# Design review: a minibinder for a Corynebacterium tyrosine-type recombinase/integrase

The target is a tyrosine-type recombinase/integrase from Corynebacterium.

Target sequence: MPDALIADALQAAPNDVRLAIEIMAVCGLRRAECACVHARDVEPVGKGWMLRVKGKGGHVRTVPCPARLARRISSAGAWLFPGDDHGHISPAWLGKRVTRYLPEGWTPHKLRHRFASVAYADGGRDLRAVQAALGHASIATTQIYVSTDDDAVARSVQAAWKIAI

Starting binder: YEHIIRMLERMAARVEEQIIVSWLADDLVEEESEAAARRRQRTLNYLFRRLSILRRRLEYYRRLAA

Structure prediction before any mutation:
Amino acid sequence: MPDALIADALQAAPNDVRLAIEIMAVCGLRRAECACVHARDVEPVGKGWMLRVKGKGGHVRTVPCPARLARRISSAGAWLFPGDDHGHISPAWLGKRVTRYLPEGWTPHKLRHRFASVAYADGGRDLRAVQAALGHASIATTQIYVSTDDDAVARSVQAAWKIAI
Amino acid sequence: YEHIIRMLERMAARVEEQIIVSWLADDLVEEESEAAARRRQRTLNYLFRRLSILRRRLEYYRRLAA
């Protein structure tokens, strides 16, 4: 699936939907994770930005985040997507809104699949870096890369930022 | 040796794609059963073992070709 179709969706979508598409396609968040993004979840690290993500089972990870996107998240002052689900938008409703603006057959799942494929193929073919960015840890993987995976994760994720955002 | 290297690279790329698909499979269900999660993990373990073998063979043939 060419990135040109995602770019068309970004141009057509309202600002809040555009942000959700961007977050899923370039940071690799699940629909439920995206619905829970809060302004406090971004922070500067070195010369870049990191987005803190609370995933399935309460596991926390951080993912490199483009500066433009991080500034927009920070400027929200609260939940990025406010709503009636404990203060934020429900994941189901966010997913429904996003799907309406995507090409036929595309869903939030395909945005995350696009993220993983591009981060892998163009980010150094480092499956463990992609696994970390997606939030799929295993004990064997963590034992091998205890000390130094942040740079590999950053290189992989930054490859996914190629979409004109 | 280039033909063998190219063949092994294509095989490894296919296994890599299968790993990504398997990681993302839990996005398609709201709550994955314990049995389904264990089956997916067994598939991932097999795919990683297979990838490891392919990568060692690539290393071997790339050294011979150098």

Every structure and outcome here is a computed prediction, with no laboratory measurement behind it.

## L28S

Predicted binding after L28S is on par with that of the starting design, which remains the baseline. Leu28, on the binder's first helix, rests against target His109, while serine makes no lasting contact. That contact appears dispensable.

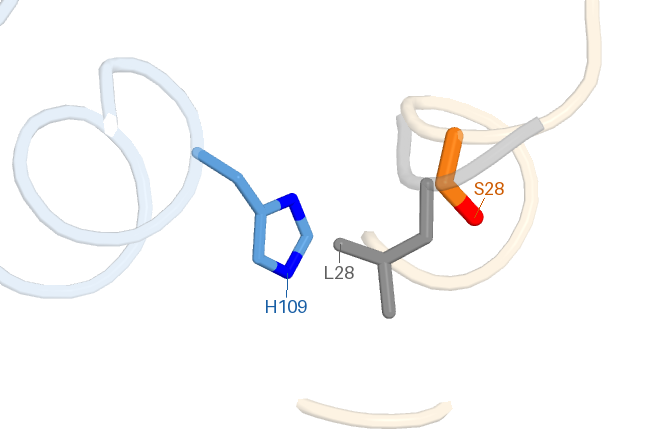
L28S beside target His109, with the old side chain in gray, the new one in orange and the target in blue. The close-ups each come from a single predicted structure, whose polar contacts are dashed; the text counts only contacts that most of the models share.

## N45D+S52D

When N45D+S52D is introduced, predicted binding is essentially unchanged, and the baseline stands. Neither second-helix position engages the target beforehand. Afterwards, binder Asp45 only grazes target Thr141, Asp52 stays free, and binder Trp23 loses contact with target Val130.

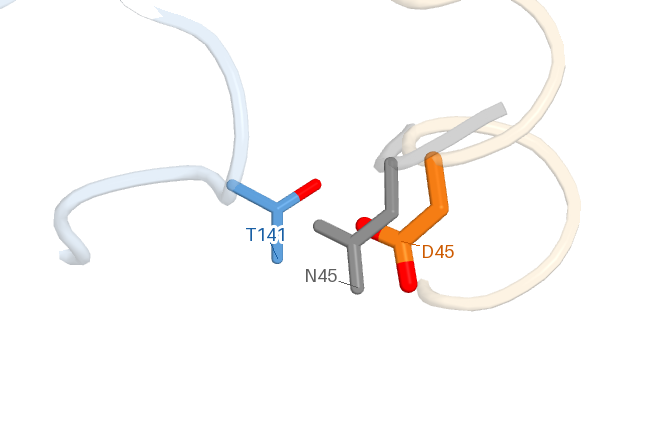
N45D with target Thr141.

## I20V+D27E

If I20V+D27E were made, binding would probably be compromised, so the candidate is dropped. On the first helix, Ile20 lies against target Tyr120 and Leu127, while Asp27 forms salt bridges with target Arg30 and Arg112. The candidate cannot be placed reliably. Either a smaller hydrophobic group or a longer acidic arm could spoil the fit.

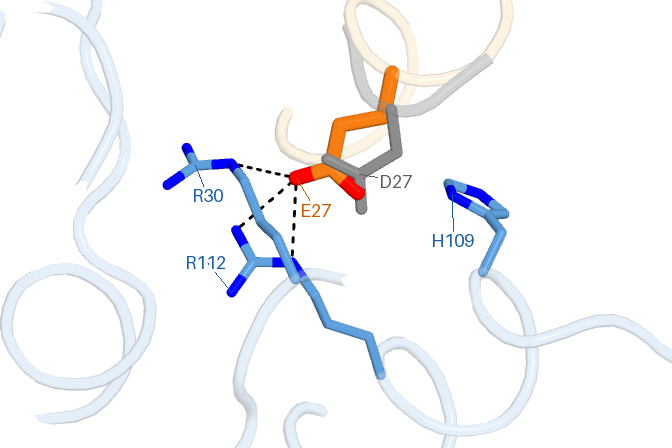
D27E with target Arg30, His109 and Arg112.

## E16V

If you make E16V, predicted binding goes up, and this candidate becomes the baseline. Glu16, on the first helix, touches and hydrogen-bonds to target Tyr120 and forms a salt bridge with target Arg125. Valine gives up both polar bonds and sits against target Tyr120 and Leu127, while binder Ile20 shifts from target Tyr120 to His113. The polar bonds may not repay the cost of stripping water from a charge beside this hydrophobic patch.

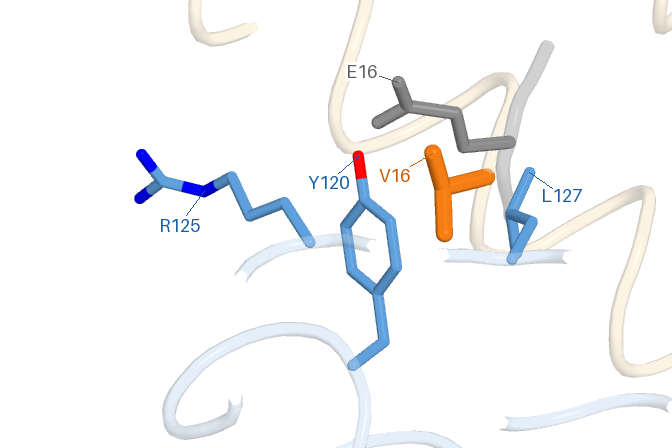
E16V with target Tyr120, Arg125 and Leu127.

## L24Q+V29Q

The predicted consequence of L24Q+V29Q is weakened binding, and neither mutation is kept. First-helix Leu24 nestles among target Arg112, His113 and Leu134, whereas glutamine reaches only His109 and His113. Binder loop position 29 brushes target Lys56 either way. Lost hydrophobic packing at position 24 is the likelier cause, though the pair does not isolate it.

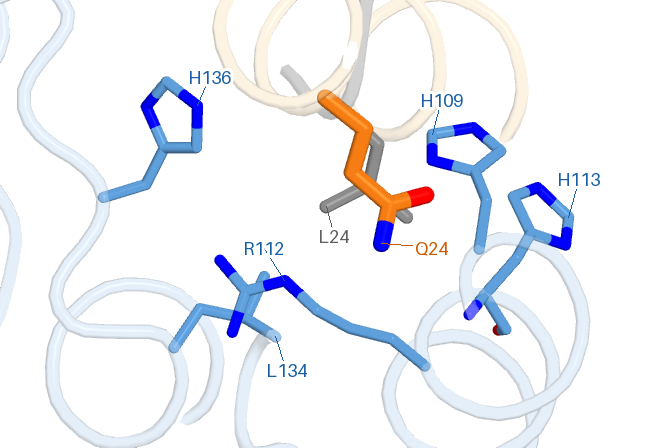
L24Q with target His109, Arg112, His113, Leu134 and His136.

## L28T

The predicted verdict on L28T is inconsequential, so the baseline keeps Leu28. Threonine only skims target His109, where leucine makes fuller contact. As with serine, little seems to depend on that packing.

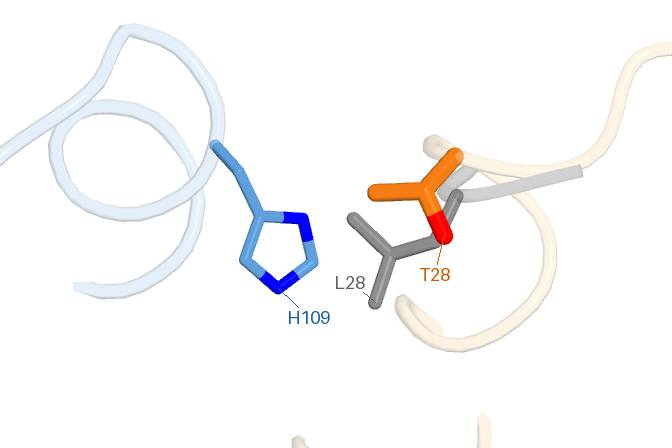
L28T with target His109.

## F48M

Modelled binding after F48M matches the baseline, which stays in place. Second-helix Phe48 has only marginal contact with target Leu127, and flexible methionine settles against it. Meanwhile binder Val16 loses that same leucine, and binder Glu17 gains a hydrogen bond to target Ser117. These changes may cancel.

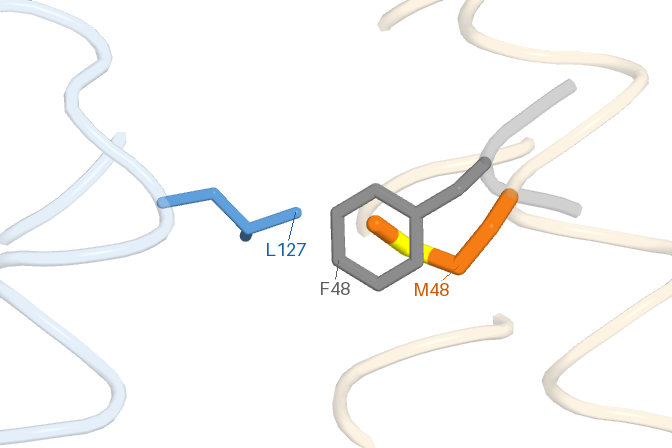
F48M with target Leu127.

## L24F

When L24F is introduced, predicted binding is greatly weakened, and Leu24 stays. No reliable complex emerges to show what replaces its contacts with target Arg112, His113 and Leu134. Since phenylalanine is also hydrophobic, the trouble is probably shape, with a rigid ring too bulky for a space that suits leucine.

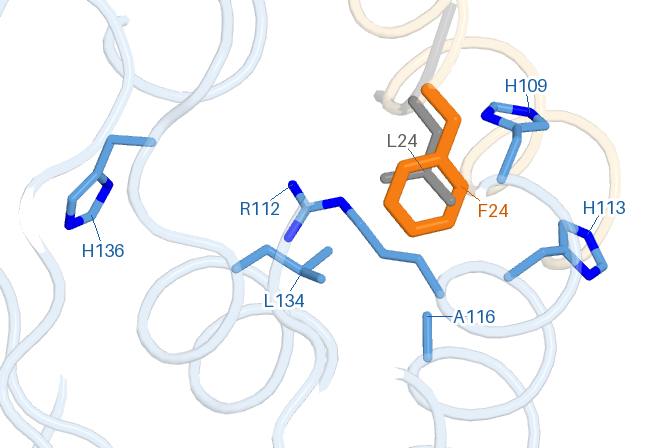
L24F with target His109, Arg112, His113, Ala116, Leu134 and His136.

## V16E+L28F

With V16E+L28F, binding would probably suffer, so the baseline is retained. Binder Glu16 trades contact with target Leu127 for its former bonds to Tyr120 and Arg125, and binder Phe28 meets target His109 as leucine does. Elsewhere in the binder, Ile20 loses target His113, Ile19 gains target Leu127, and Asp27 hydrogen-bonds to target His109. Undoing E16V could account for the decline, leaving the effect of Phe28 unknown.

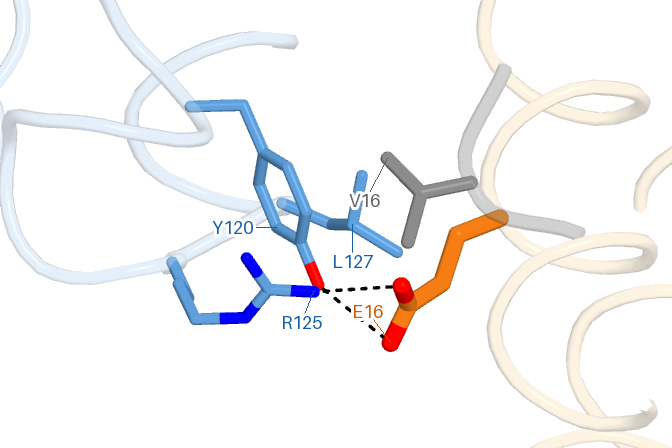
V16E with target Tyr120, Arg125 and Leu127.

## E30R+L44P

If you make E30R+L44P, predicted binding drops sharply, and the candidate is discarded. Neither Glu30 in the binder's loop nor Leu44 in its second helix holds the target, and the candidate has no dependable placement, so contacts offer no explanation. Proline may break the helix, although the charge reversal could also contribute.

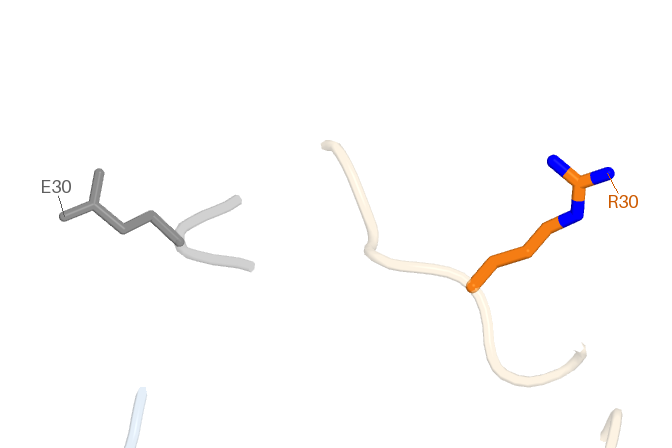
E30R, with the candidate overlaid on the baseline's pose and no target residue near enough to draw.

## Q41S

The expected consequence of Q41S is preserved binding, and the baseline is unchanged. Second-helix Gln41 only just reaches target Ser138, and the shorter serine has no consistent partner. So faint a contact apparently contributes little.

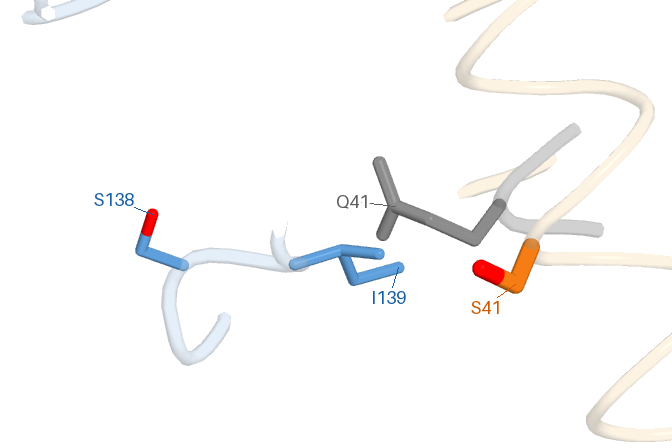
Q41S with target Ser138 and Ile139.

## W23F+Q41F

The predicted verdict on W23F+Q41F is beneficial, and both mutations enter the baseline. First-helix Phe23 keeps tryptophan's contacts with target Leu127, Gln131 and Leu134 but loses a backbone hydrogen bond involving target His136. Binder Phe41 finds a new hydrophobic partner in target Ile144. Binder Ile19, Asp26 and Asp27 also gain contacts with target Leu127, Ala137 and His109, respectively. Broader nonpolar packing may explain the gain, but neither mutation can be credited alone.

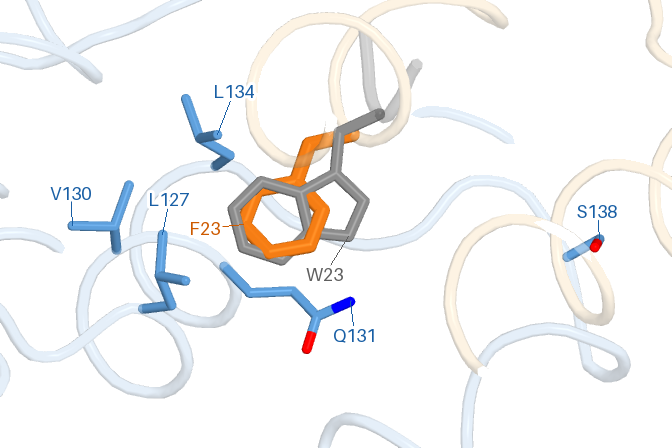
W23F with target Leu127, Val130, Gln131, Leu134 and Ser138.

## I20Y+R55L

Predicted binding after I20Y+R55L is far worse than that of the baseline, and the pair is set aside. In the baseline, binder Ile20 sits against target Ala116, and second-helix Arg55 hydrogen-bonds to target Tyr120. Tyrosine may crowd the first site, and leucine cannot make the bond at the second. Without a trustworthy complex, both explanations are tentative.

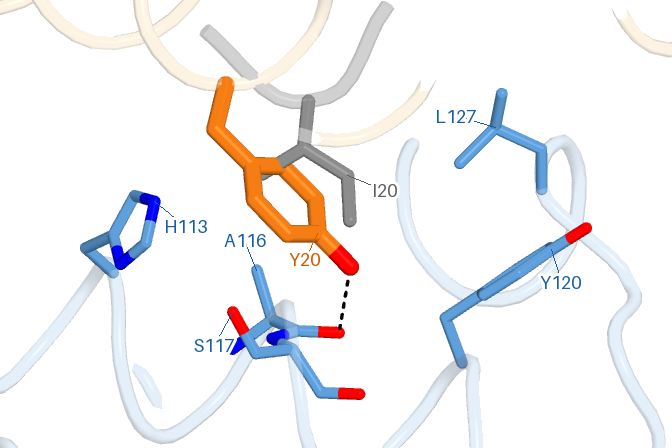
I20Y with target His113, Ala116, Ser117, Tyr120 and Leu127.

## I19A+D26P

When I19A+D26P is introduced, predicted binding improves, and the baseline adopts both first-helix mutations. Ala19 still touches target Leu127. Pro26 keeps contact with target Ala137 but gives up aspartate's salt bridge to target Arg30 and backbone hydrogen bond with target Lys56.

Nearby, binder Asp27 leaves target His109 and leans against Arg30. Binder Arg55 gains packing with target Arg125, and binder Val16 loses target Leu127. Proline may favorably constrain the end of the helix, or alanine may allow a closer fit, but their effects are not separated.

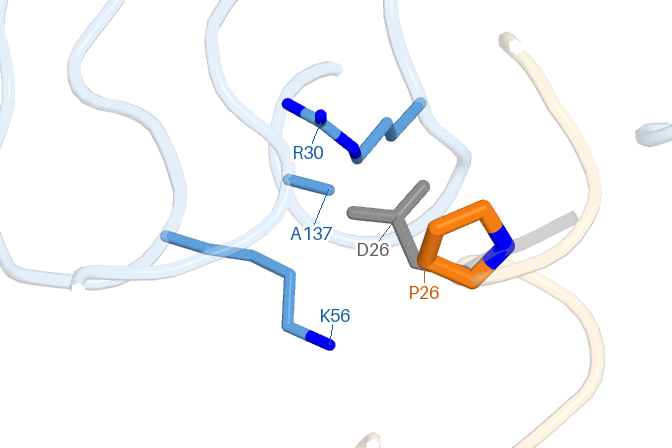
D26P with target Arg30, Lys56 and Ala137.

## F48Q

If F48Q were made, binding would probably be compromised, so binder Phe48 stays. Its ring now lies against target Leu127 and Arg128, and glutamine replaces that packing with a hydrogen bond to Arg128. Given that an earlier baseline tolerates methionine, nonpolar bulk seems to matter more than the ring itself.

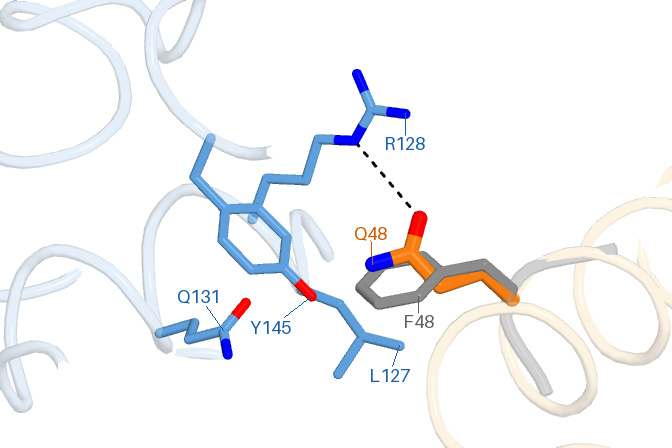
F48Q with target Leu127, Arg128, Gln131 and Tyr145.

## L24D+D27Q

If you make L24D+D27Q, predicted binding falls steeply, and the baseline holds. Binder Leu24 fits among target His109, Arg112, His113 and Leu134, and binder Asp27 pairs with target Arg30 and Arg112. The candidate's position on the target is uncertain. Plausibly, it puts a charge where hydrophobic packing is needed while removing the one that complements the arginines.

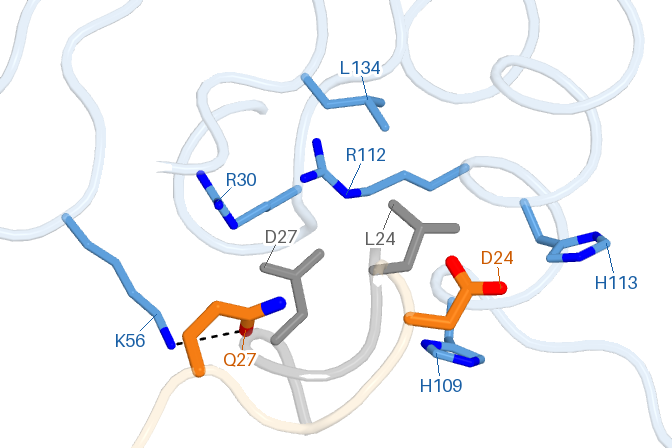
L24D+D27Q with target Arg30, Lys56, His109, Arg112, His113 and Leu134.

## A19I+R55Q

The computed consequence of A19I+R55Q is weakened binding, and neither mutation carries forward. Binder position 19 touches target Leu127 either way, but Gln55 loses arginine's hydrogen bonds to target Tyr120 and the Arg125 backbone, along with its packing. Binder Val16 regains target Leu127, and binder Leu24 loses target His109. The lost arginine contacts are a plausible cause, though restoring Ile19 may also cost something.

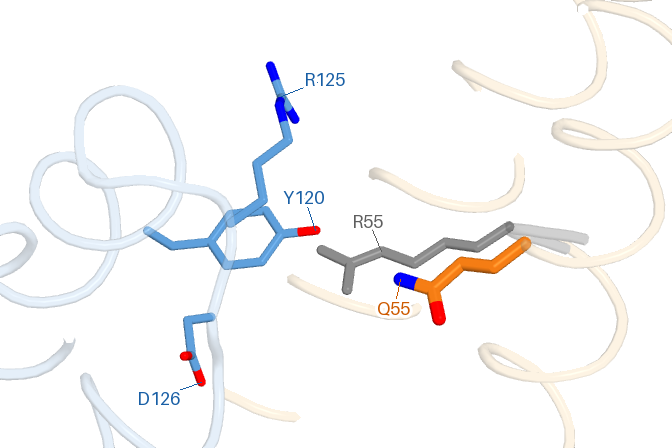
R55Q with target Tyr120, Arg125 and Asp126.

## V16E

The predicted verdict on V16E is strongly detrimental, and Val16 stays. Glutamate again bonds to target Tyr120 and Arg125, where valine simply rests against Tyr120. However, binder Ile20 loses target His113, and binder Arg55 no longer lies against target Arg125. This lone mutation suggests that the salt bridge does not compensate for disturbed packing nearby.

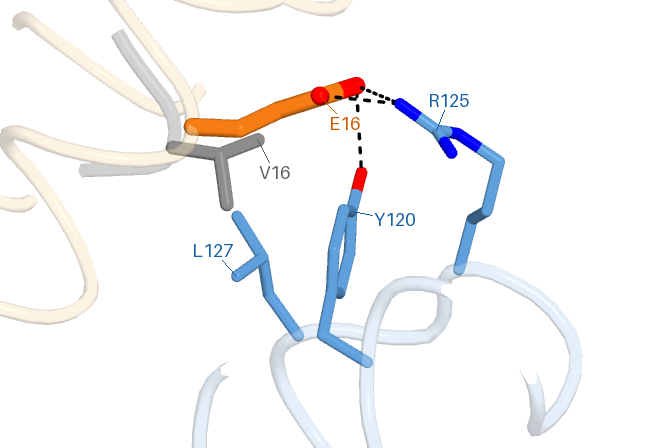
V16E with target Tyr120, Arg125 and Leu127.

## E16V+I19A+W23F+D26P+Q41F

The best design overall combines these mutations and is predicted to bind far better than the starting binder, with a confidently modelled interface.

Final binder: YEHIIRMLERMAARVVEQAIVSFLAPDLVEEESEAAARRRFRTLNYLFRRLSILRRRLEYYRRLAA

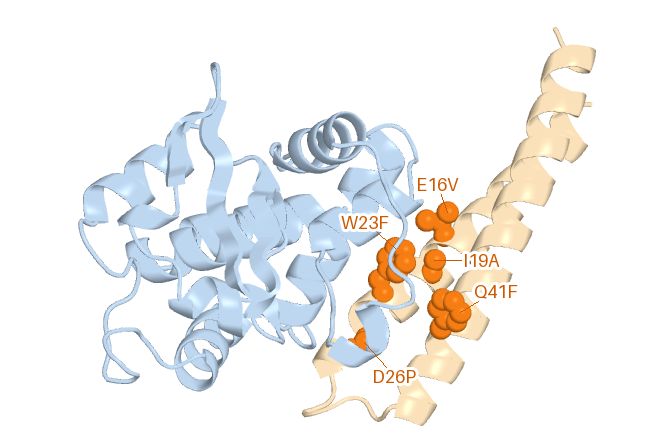
The whole final complex, with the target in pale blue, the binder in pale orange and side chains that differ from the start as orange spheres.

## What this target wants from a binder

The predictions favor a largely hydrophobic face on the binder's first helix: Val16 against target Tyr120, Ile20 against target His113 and Ala116, Phe23 against target Leu127, Gln131 and Leu134, and Leu24 among target His109, Arg112, His113 and Leu134. Beside this face, binder Asp27 supplies a negative charge for target Arg30 and Arg112.

On the second helix, they favor a large nonpolar side chain at position 48 for target Leu127 and Arg128. Binder Phe41 covers target Ile144, and binder Arg55 provides a long hydrogen-bond donor for target Tyr120 and the Arg125 backbone.

The evidence is cleanest at binder positions 16, 24 and 48. Support for Ala19, Ile20, Phe23, Pro26, Asp27, Phe41 and Arg55 comes only from paired mutations, and position 28 tolerates small polar residues.

The predictions argue against glutamate at 16, phenylalanine at 24 and glutamine at 48. Less directly, they disfavor polar residues at 24, resizing Ile20, replacing Asp27 or Arg55, and proline within the second helix. At both 16 and 48, they prefer a well-fitted nonpolar side chain to one that adds polar bonds.